# Changing a nanobody against the MgtE N-terminal domain-containing protein

The target is the magnesium transporter MgtE N-terminal domain-containing protein from Bacillus thuringiensis.

Target sequence: VHELIKNKSYDIAMEMKGFQHKDQISLIKCFPTEKGAKILSYITPEEQYNICTNLPVDKGGELLARQSIDDLVDVILSIHPLQAEKLIQLLS

Starting nanobody, numbered sequentially rather than by an antibody scheme: QVQLVESGGGLVQAGGSLRLSCAASGFTGPIFLTAWYRQAPGKEREWVAAIEGKTGEAKYADSVKGRFTISRDNAKNTVYLQMNSLKPEDTAVYYCYVLSRRSYWGQGTQVTVSA

Backbone model:
Amino acid sequence: VHELIKNKSYDIAMEMKGFQHKDQISLIKCFPTEKGAKILSYITPEEQYNICTNLPVDKGGELLARQSIDDLVDVILSIHPLQAEKLIQLLS
Amino acid sequence: QVQLVESGGGLVQAGGSLRLSCAASGFTGPIFLTAWYRQAPGKEREWVAAIEGKTGEAKYADSVKGRFTISRDNAKNTVYLQMNSLKPEDTAVYYCYVLSRRSYWGQGTQVTVSA
């Protein structure tokens, strides 16, 4: 974790792809919201959905709110409409 | 209460054009995204084009880029899909979709492109 904290967000995202889902969630919790959001911007829409919806509601919403509008729209269009509904509800 | 009404579908020859309209009414909250989806017989519904609610930025599926244009008339609360250079593969029911707090769907309008 300490060595990963020094890495660029892209490198962390690539390393995280090899983690089990539980460990991906735990890792994202360890970063400040701004860096967590940047890391999430490099992973797949399905992984973003799974991570954000399995975090505490406040934390998932904070991470999504830090995404660029462009990235968030890409996620929404890439997942099932019912999943998109759940994802956007985190922002309220 | 919330209504999405699509219009502009029909039968057209390959290479032709159609313009779809989606008139929205009854929304009380912010609209995050307005999009067109389509569903061909025996296939899953797929997104085609979208307009982001705050910025007005348009996005397109690769299969329609350069042929379709999405636009919005805020005064009329209407979103348009201009479909040019139509192909038989574009034959589908086209649905208007609005993401606000929930997903809302129109009834669909049929587009048929003959060879």
């Amino acid at each position: 974790v300490h060595e990963l904290i020094k890495n660029k967000s892209y490198d962390i995202a690539m390393e995280m792809k090899g983690f089990q889902h539980k460990d991906q969630i735990s890792l994202i919790k360890c970063f400040p919201t701004e860096k967590g959001a940047k890391i999430l911007s490099y992973i797949t829409p399905e992984e973003q959905y799974n991570i954000c919806t399995n975090l505490p509601v406040d934390k998932g919403g904070e991470l999504l709110a830090r995404q660029s509008i462009d990235d968030l729209v890409d996620v929404i269009l890439s997942i099932h409409p019912l999943q998109a509904e759940k994802l956007i509800q985190l922002l309220s | 209460q919330v209504q999405l009404v699509e219009s502009g579908g029909g039968l057209v020859q390959a290479g032709g054009s159609l313009r779809l309209s989606c008139a929205a009414s009854g929304f009380t909250g912010p609209i995050f995204l307005t999009a067109w989806y389509r569903q061909a017989p025996g296939k899953e519904r797929e997104w085609v084009a979208a307009i982001e609610g705050k910025t007005g930025e348009a996005k397109y599926a690769d299969s329609v880029k350069g042929r379709f244009t999405i636009s919005r008339d805020n005064a009329k609360n209407t979103v348009y899909l201009q479909m040019n250079s139509l192909k038989p593969e574009d034959t589908a029911v086209y649905y208007c979709y609005v993401l606000s707090r929930r997903s809302y769907w129109g009834q669909g309008t049929q587009v048929t492109v003959s060879a």

All structures and binding outcomes here are computed, not measured.

## Y97H

Q: What happens when histidine replaces Y97 in the binder's CDR3?

A: Predicted binding is essentially unchanged. Y97 rests against target P81, whereas the smaller histidine ring only grazes it. A looser contact seems tolerable here, but it brings no advantage, so the starting design stays.

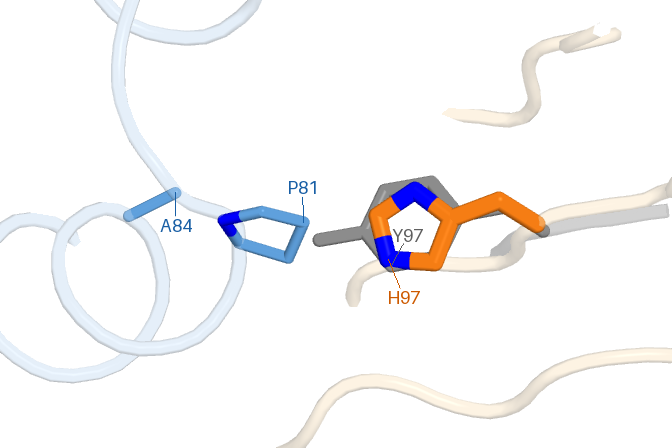
Y97H beside target P81 and A84, with the old side chain gray, the new one orange and target residues blue. Here and below, any dashes link polar atoms that lie close in one sampled model; the text goes by what most predictions agree on, which may be fewer bonds.

## Y97D

Q: How does aspartate fare at the same binder position?

A: The candidate ranks worse and is dropped. Tyrosine's contact with target P81 has no dependable counterpart, because the new complex cannot be modelled with confidence. Histidine at least keeps a ring, while a short, charged side chain is probably a poor partner for proline's nonpolar surface.

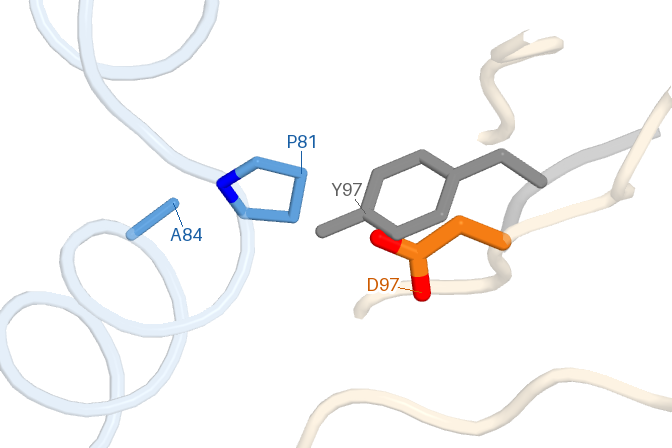
Y97D with target P81 and A84.

## F32Y and L99R

Q: What follows from pairing F32Y in the binder's CDR1 with L99R in CDR3?

A: A large predicted loss. In the starting design, F32 lies against target L72, I76 and I88, and L99 shares I76 and I88. The candidate's placement is uncertain. A hydroxyl and a positive charge may be costly to bury in this hydrophobic patch, though their effects cannot be separated. Neither change is kept.

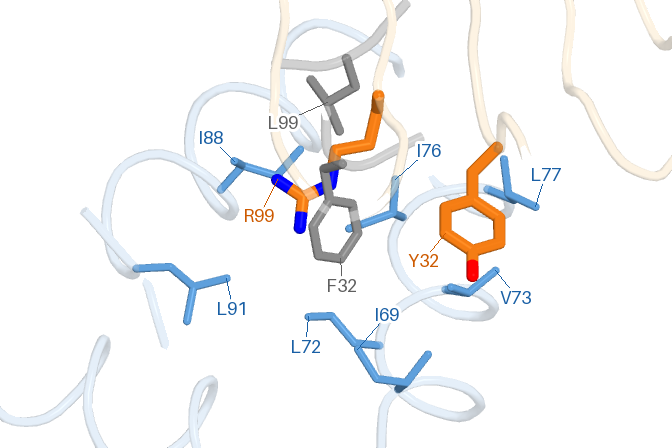
L99R and F32Y among target residues including L72, I76 and I88.

## R101L and S103H

Q: How does the binder respond to R101L and S103H, both in CDR3?

A: It ranks far worse, and the pair is discarded. R101 originally brushes target E85, I88, Q89 and S92, while S103 lightly meets P81 and E85. No reliable arrangement emerges for the candidate, and such faint original contacts do not explain so large a loss.

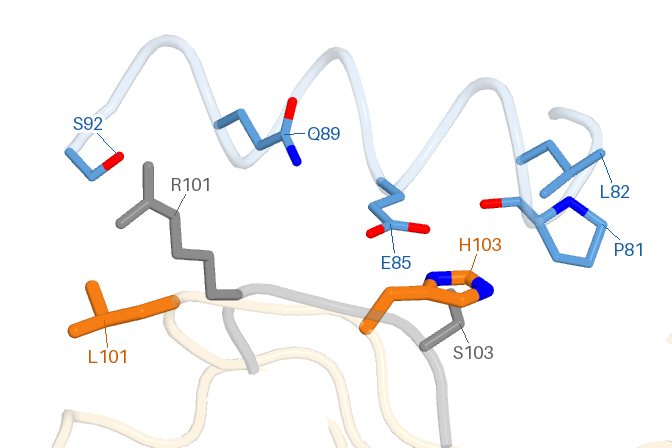
S103H and R101L near target P81, E85, Q89 and S92.

## L33W

Q: What does tryptophan do in place of the binder's CDR1 residue L33?

A: Predicted binding is sharply reduced, so leucine stays. L33 nestles against target V73 and L77, and with tryptophan the binder has no well-defined position. Both side chains are hydrophobic, which suggests that the broad, rigid ring is the wrong shape for the space.

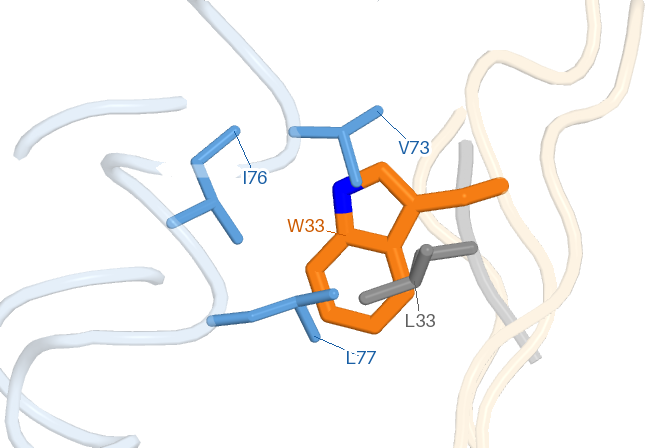
L33W with target V73, I76 and L77.

## Y97D and S103T

Q: What is the result of combining Y97D with S103T in the binder's CDR3?

A: The modelled interaction gets weaker. Y97's contact with target P81 and S103's light touch on P81 and E85 give way to an uncertain complex. Y97D already ranks worse alone, so it could account for the loss, and threonine shows no sign of compensating. The starting design remains the best design so far.

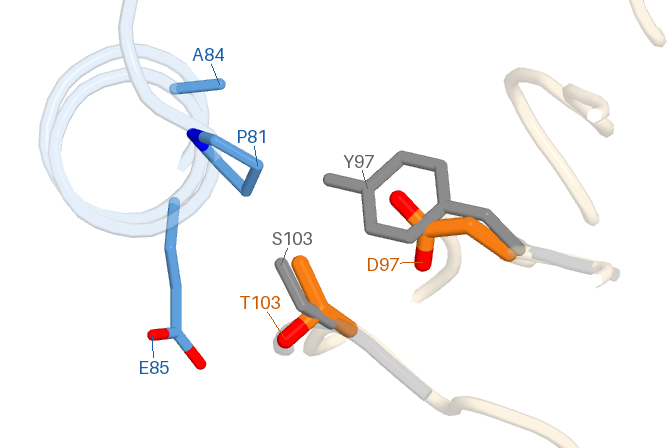
S103T and Y97D laid onto the earlier design's pose, with target P81, A84 and E85.

## F32W, L33P and K59L

Q: How do the binder's CDR1 changes F32W and L33P fare alongside K59L in CDR2?

A: Together they bring a large predicted loss and are not kept. F32 and L33 cover target L72, V73, I76, L77 and I88 between them. K59 leans on V73 and forms salt bridges with D70 and D74, which leucine cannot make. Tryptophan also adds bulk, and proline restricts the backbone. Any of these could matter, and the candidate's structure is too doubtful to say which.

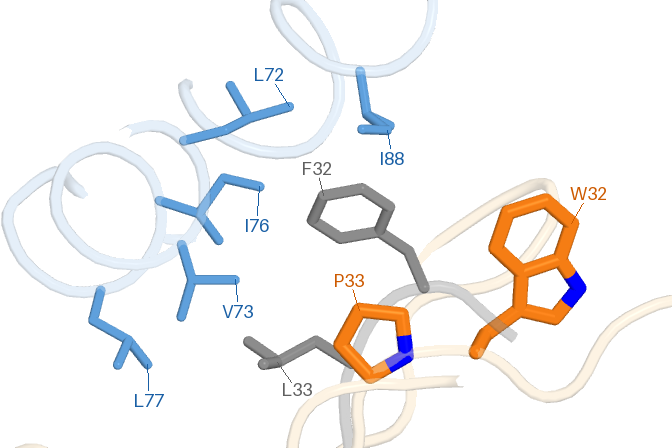
F32W and L33P laid onto the earlier design's pose, with target L72, V73, I76, L77 and I88.

## L99P, R101Q and S103R

Q: Where does a binder with L99P, R101Q and S103R in CDR3 rank?

A: Far worse than the starting design, which stays. L99 normally sits against target I76 and I88, while R101 and S103 skim the surface around E85. The new complex is not reliably placed. Proline might sacrifice the hydrophobic contact and distort the loop, but the other changes could contribute too.

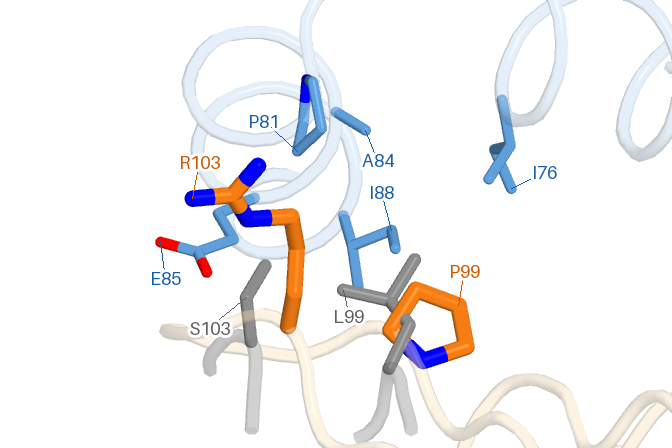
L99P and S103R with target I76, P81, E85 and I88.

## K54S and S103N

Q: What comes of K54S in the binder's CDR2 together with S103N in CDR3?

A: Predicted binding is improved, and this becomes the best design so far. Where S103 only grazes target P81 and E85, N103 settles against both. It hydrogen-bonds to the backbone of P81, and its own backbone hydrogen-bonds to E85. K54 has no consistent target contact, and S54 just reaches I69.

Asparagine's small amide is well suited to bonding with exposed backbone, making it the likelier source of the gain, although neither change is tested alone. Both carry forward.

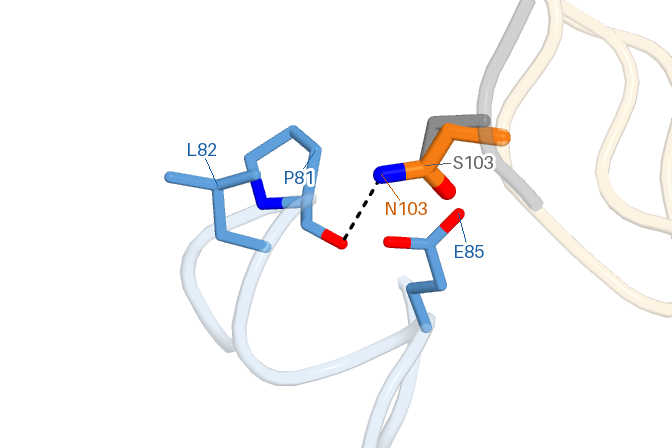
S103N beside target P81, L82 and E85.

## L33Q, L99H and R101S

Q: What is the effect of adding L33Q in the binder's CDR1, with L99H and R101S in CDR3?

A: The modelled interaction gets much weaker, and all three are dropped. In the best design so far, L33 meets target V73 and L77, L99 meets I76 and I88, and R101 brushes E85 and Q89. The candidate yields no trustworthy complex. Polar replacements for the leucines plausibly suit those hydrophobic partners poorly, though no single change is isolated.

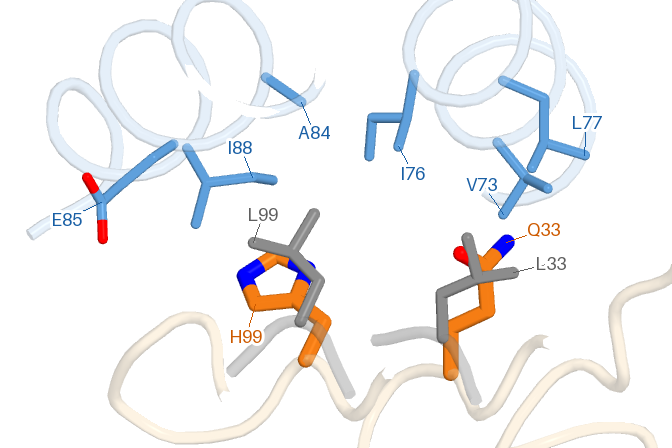
L99H and L33Q laid onto the earlier design's pose, with target V73, I76, L77 and I88.

## L33M

Q: How does methionine compare with leucine at binder position 33?

A: It gives a large predicted loss, so L33 is retained. Leucine's contacts with target V73 and L77 are replaced by an unresolved binding arrangement. Methionine is similar in size and also nonpolar, but it is unbranched and more flexible. Taken with L33W, this suggests that leucine's particular shape matters beyond its hydrophobicity.

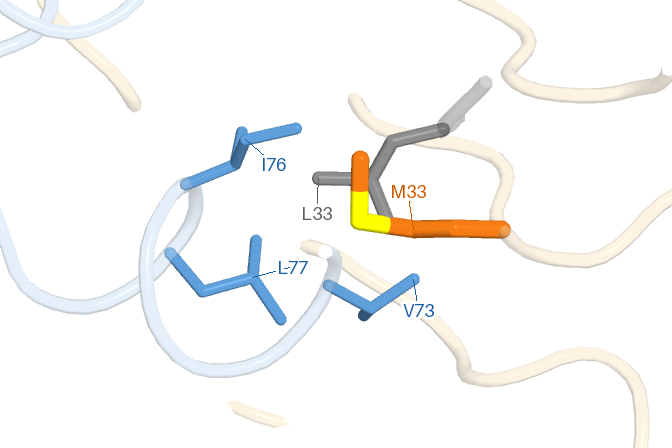
L33M with target V73, I76 and L77.

## R101F

Q: What happens when phenylalanine takes over from R101 in the binder's CDR3?

A: The candidate ranks better, and F101 carries forward. Arginine only skims target E85 and Q89. Phenylalanine lies against I88, L91 and S92, and its backbone hydrogen-bonds to Q89. The ring probably helps by covering nonpolar surface that arginine leaves largely unused. Hydrophobicity alone may not suffice, since leucine here belongs to a candidate that ranks far worse, albeit together with S103H.

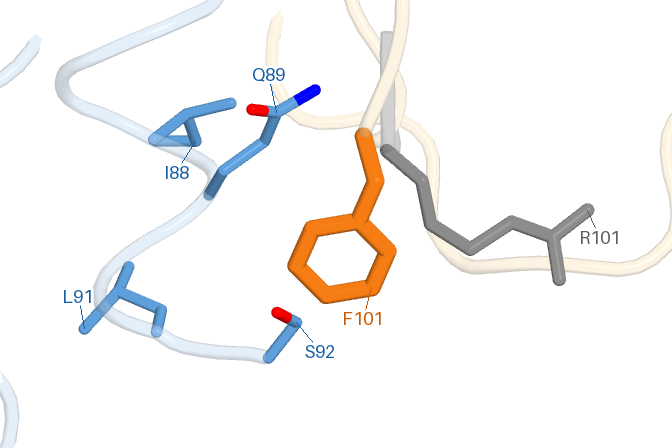
R101F with target I88, Q89, L91 and S92.

## L33Y, E57D and R102Q

Q: How does the binder fare with L33Y in CDR1, E57D in CDR2 and R102Q in CDR3?

A: Predicted binding is greatly reduced, and none is adopted. Beforehand, L33 contacts target V73 and L77, and E57 sits near the like-charged D70. R102, which forms a salt bridge with E85 in the starting design, now only brushes E85 and Q89. The candidate's placement is unreliable. Aspartate preserves the negative charge, and the earlier losses at position 33 make L33Y a likely, though unproven, cause.

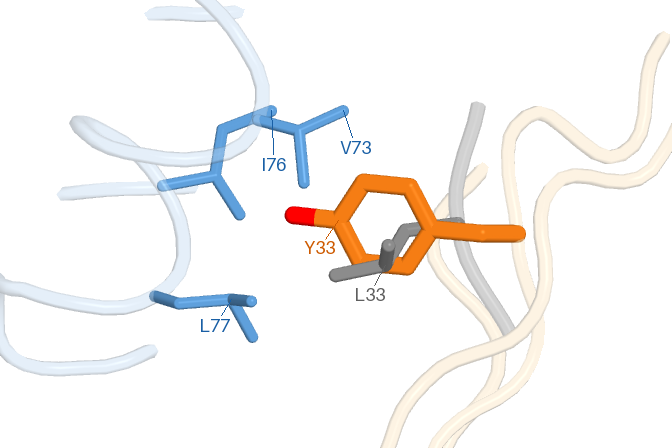
L33Y laid onto the earlier design's pose, with target V73, I76 and L77.

## T55L

Q: What does leucine do in place of T55 in the binder's CDR2?

A: It leaves predicted binding about level. T55 lightly touches target I69, and L55 makes no consistent target contact. A larger nonpolar side chain presumably offers little when it does not reach a partner. The best design so far keeps T55.

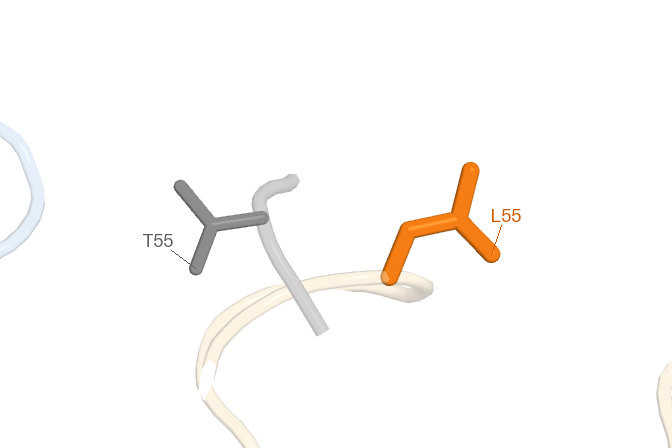
T55L with the old binder laid onto the new pose, and no target residue close enough to be drawn.

## G29D, T55L and E57I

Q: What results when T55L is joined by E57I in the binder's CDR2 and G29D in CDR1?

A: A predicted gain, and all three carry forward. I57 lies against target I69 and D70, removing the like-charge pairing of E57 with D70. L55 now rests on I69, and binder L99 gains contact with target A84. Position 29 has no lasting target contact as either glycine or aspartate.

Because T55L alone makes no clear difference, the gain seems to need at least one of its companions. E57I is the more plausible, since it could both relieve repulsion and join L55 in covering I69.

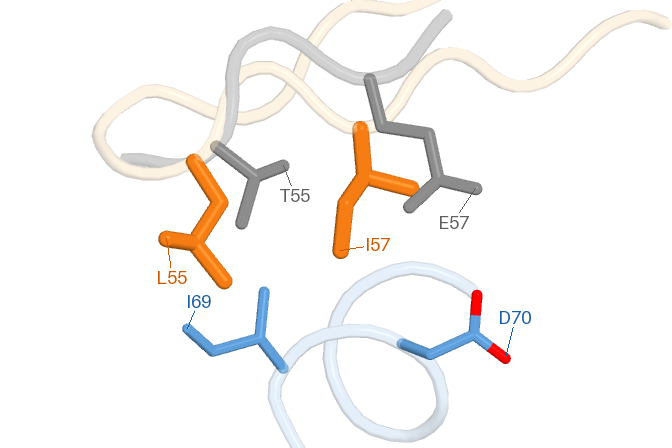
E57I and T55L with target I69 and D70.

## L99W

Q: How does tryptophan fare at the binder's CDR3 position 99?

A: The candidate ranks far worse, so L99 stays. Leucine contacts target I76, A84 and I88. Tryptophan reaches I69, L72, V73, I76 and I88, but the binder shifts. Its F32 trades I88 for I69, and its N103 picks up I88. Binder W47 loses a hydrogen bond to the backbone of target L77, while binder E52 leaves I69 and approaches the like-charged D70.

The ring appears too bulky for the original fit, and its broader contact seems to come at the expense of the surrounding interface.

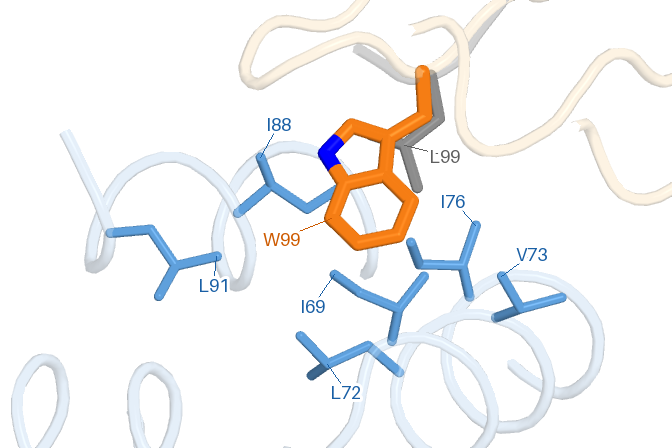
L99W with the old binder laid onto the new pose, among target I69, L72, V73, I76 and I88.

## A50Y and K59H

Q: What do A50Y and K59H do together in the binder's CDR2?

A: They make the modelled interaction much weaker and are discarded. A50 sits against target L77, while K59 contacts V73 and L77 and forms salt bridges with D70 and D74. The candidate has no dependable placement. Tyrosine may crowd L77, and the shorter, mostly neutral histidine is unlikely to keep the salt bridges. Either could explain the loss.

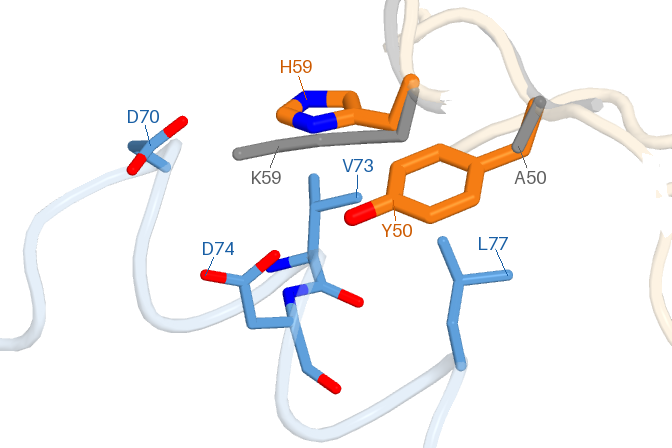
K59H and A50Y laid onto the earlier design's pose, with target D70, V73, D74 and L77.

## The best design overall

The best design carries G29D, K54S, T55L, E57I, R101F and S103N. It ranks far better than the starting nanobody, and its interface is predicted with confidence.

Final sequence: QVQLVESGGGLVQAGGSLRLSCAASGFTDPIFLTAWYRQAPGKEREWVAAIEGSLGIAKYADSVKGRFTISRDNAKNTVYLQMNSLKPEDTAVYYCYVLSFRNYWGQGTQVTVSA

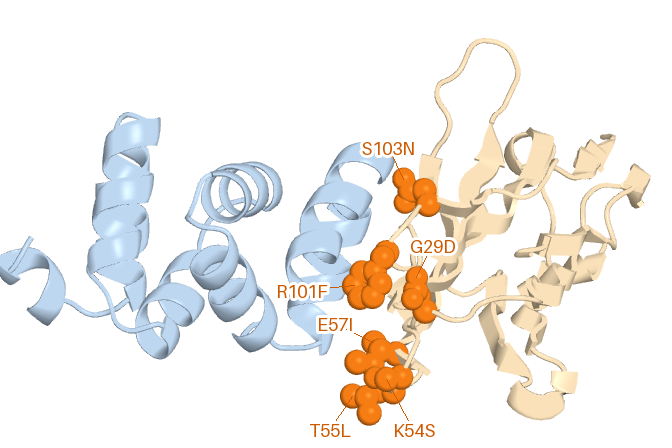
The whole final complex, with the target pale blue, the binder pale orange and side chains that differ from the start as orange spheres.

## What this target wants from a binder

The predictions favor closely fitted nonpolar side chains over the target's helical surface at V73, I76, L77, A84 and I88. Binder F32, L33, W47, A50 and L99 supply that cover, with leucine preferred at both 33 and 99. Binder Y37, Y97 and W105 set aromatic rings against target P81, and histidine is tolerated at 97.

Around this core, the predictions favor phenylalanine at binder position 101, reaching target I88, L91 and S92. The best design also has a small amide at 103 bonding to the backbone of target P81, and nonpolar residues at 55 and 57 covering target I69, though these gains come from combined changes. Its K59 supplies a long, positive side chain for target D70 and D74.

The predictions argue against tryptophan at binder position 33 or 99, methionine at 33 and aspartate at 97. Less directly, they discourage polar residues or proline in the hydrophobic core, bulk at 50, losing K59, and negative charge close to target D70.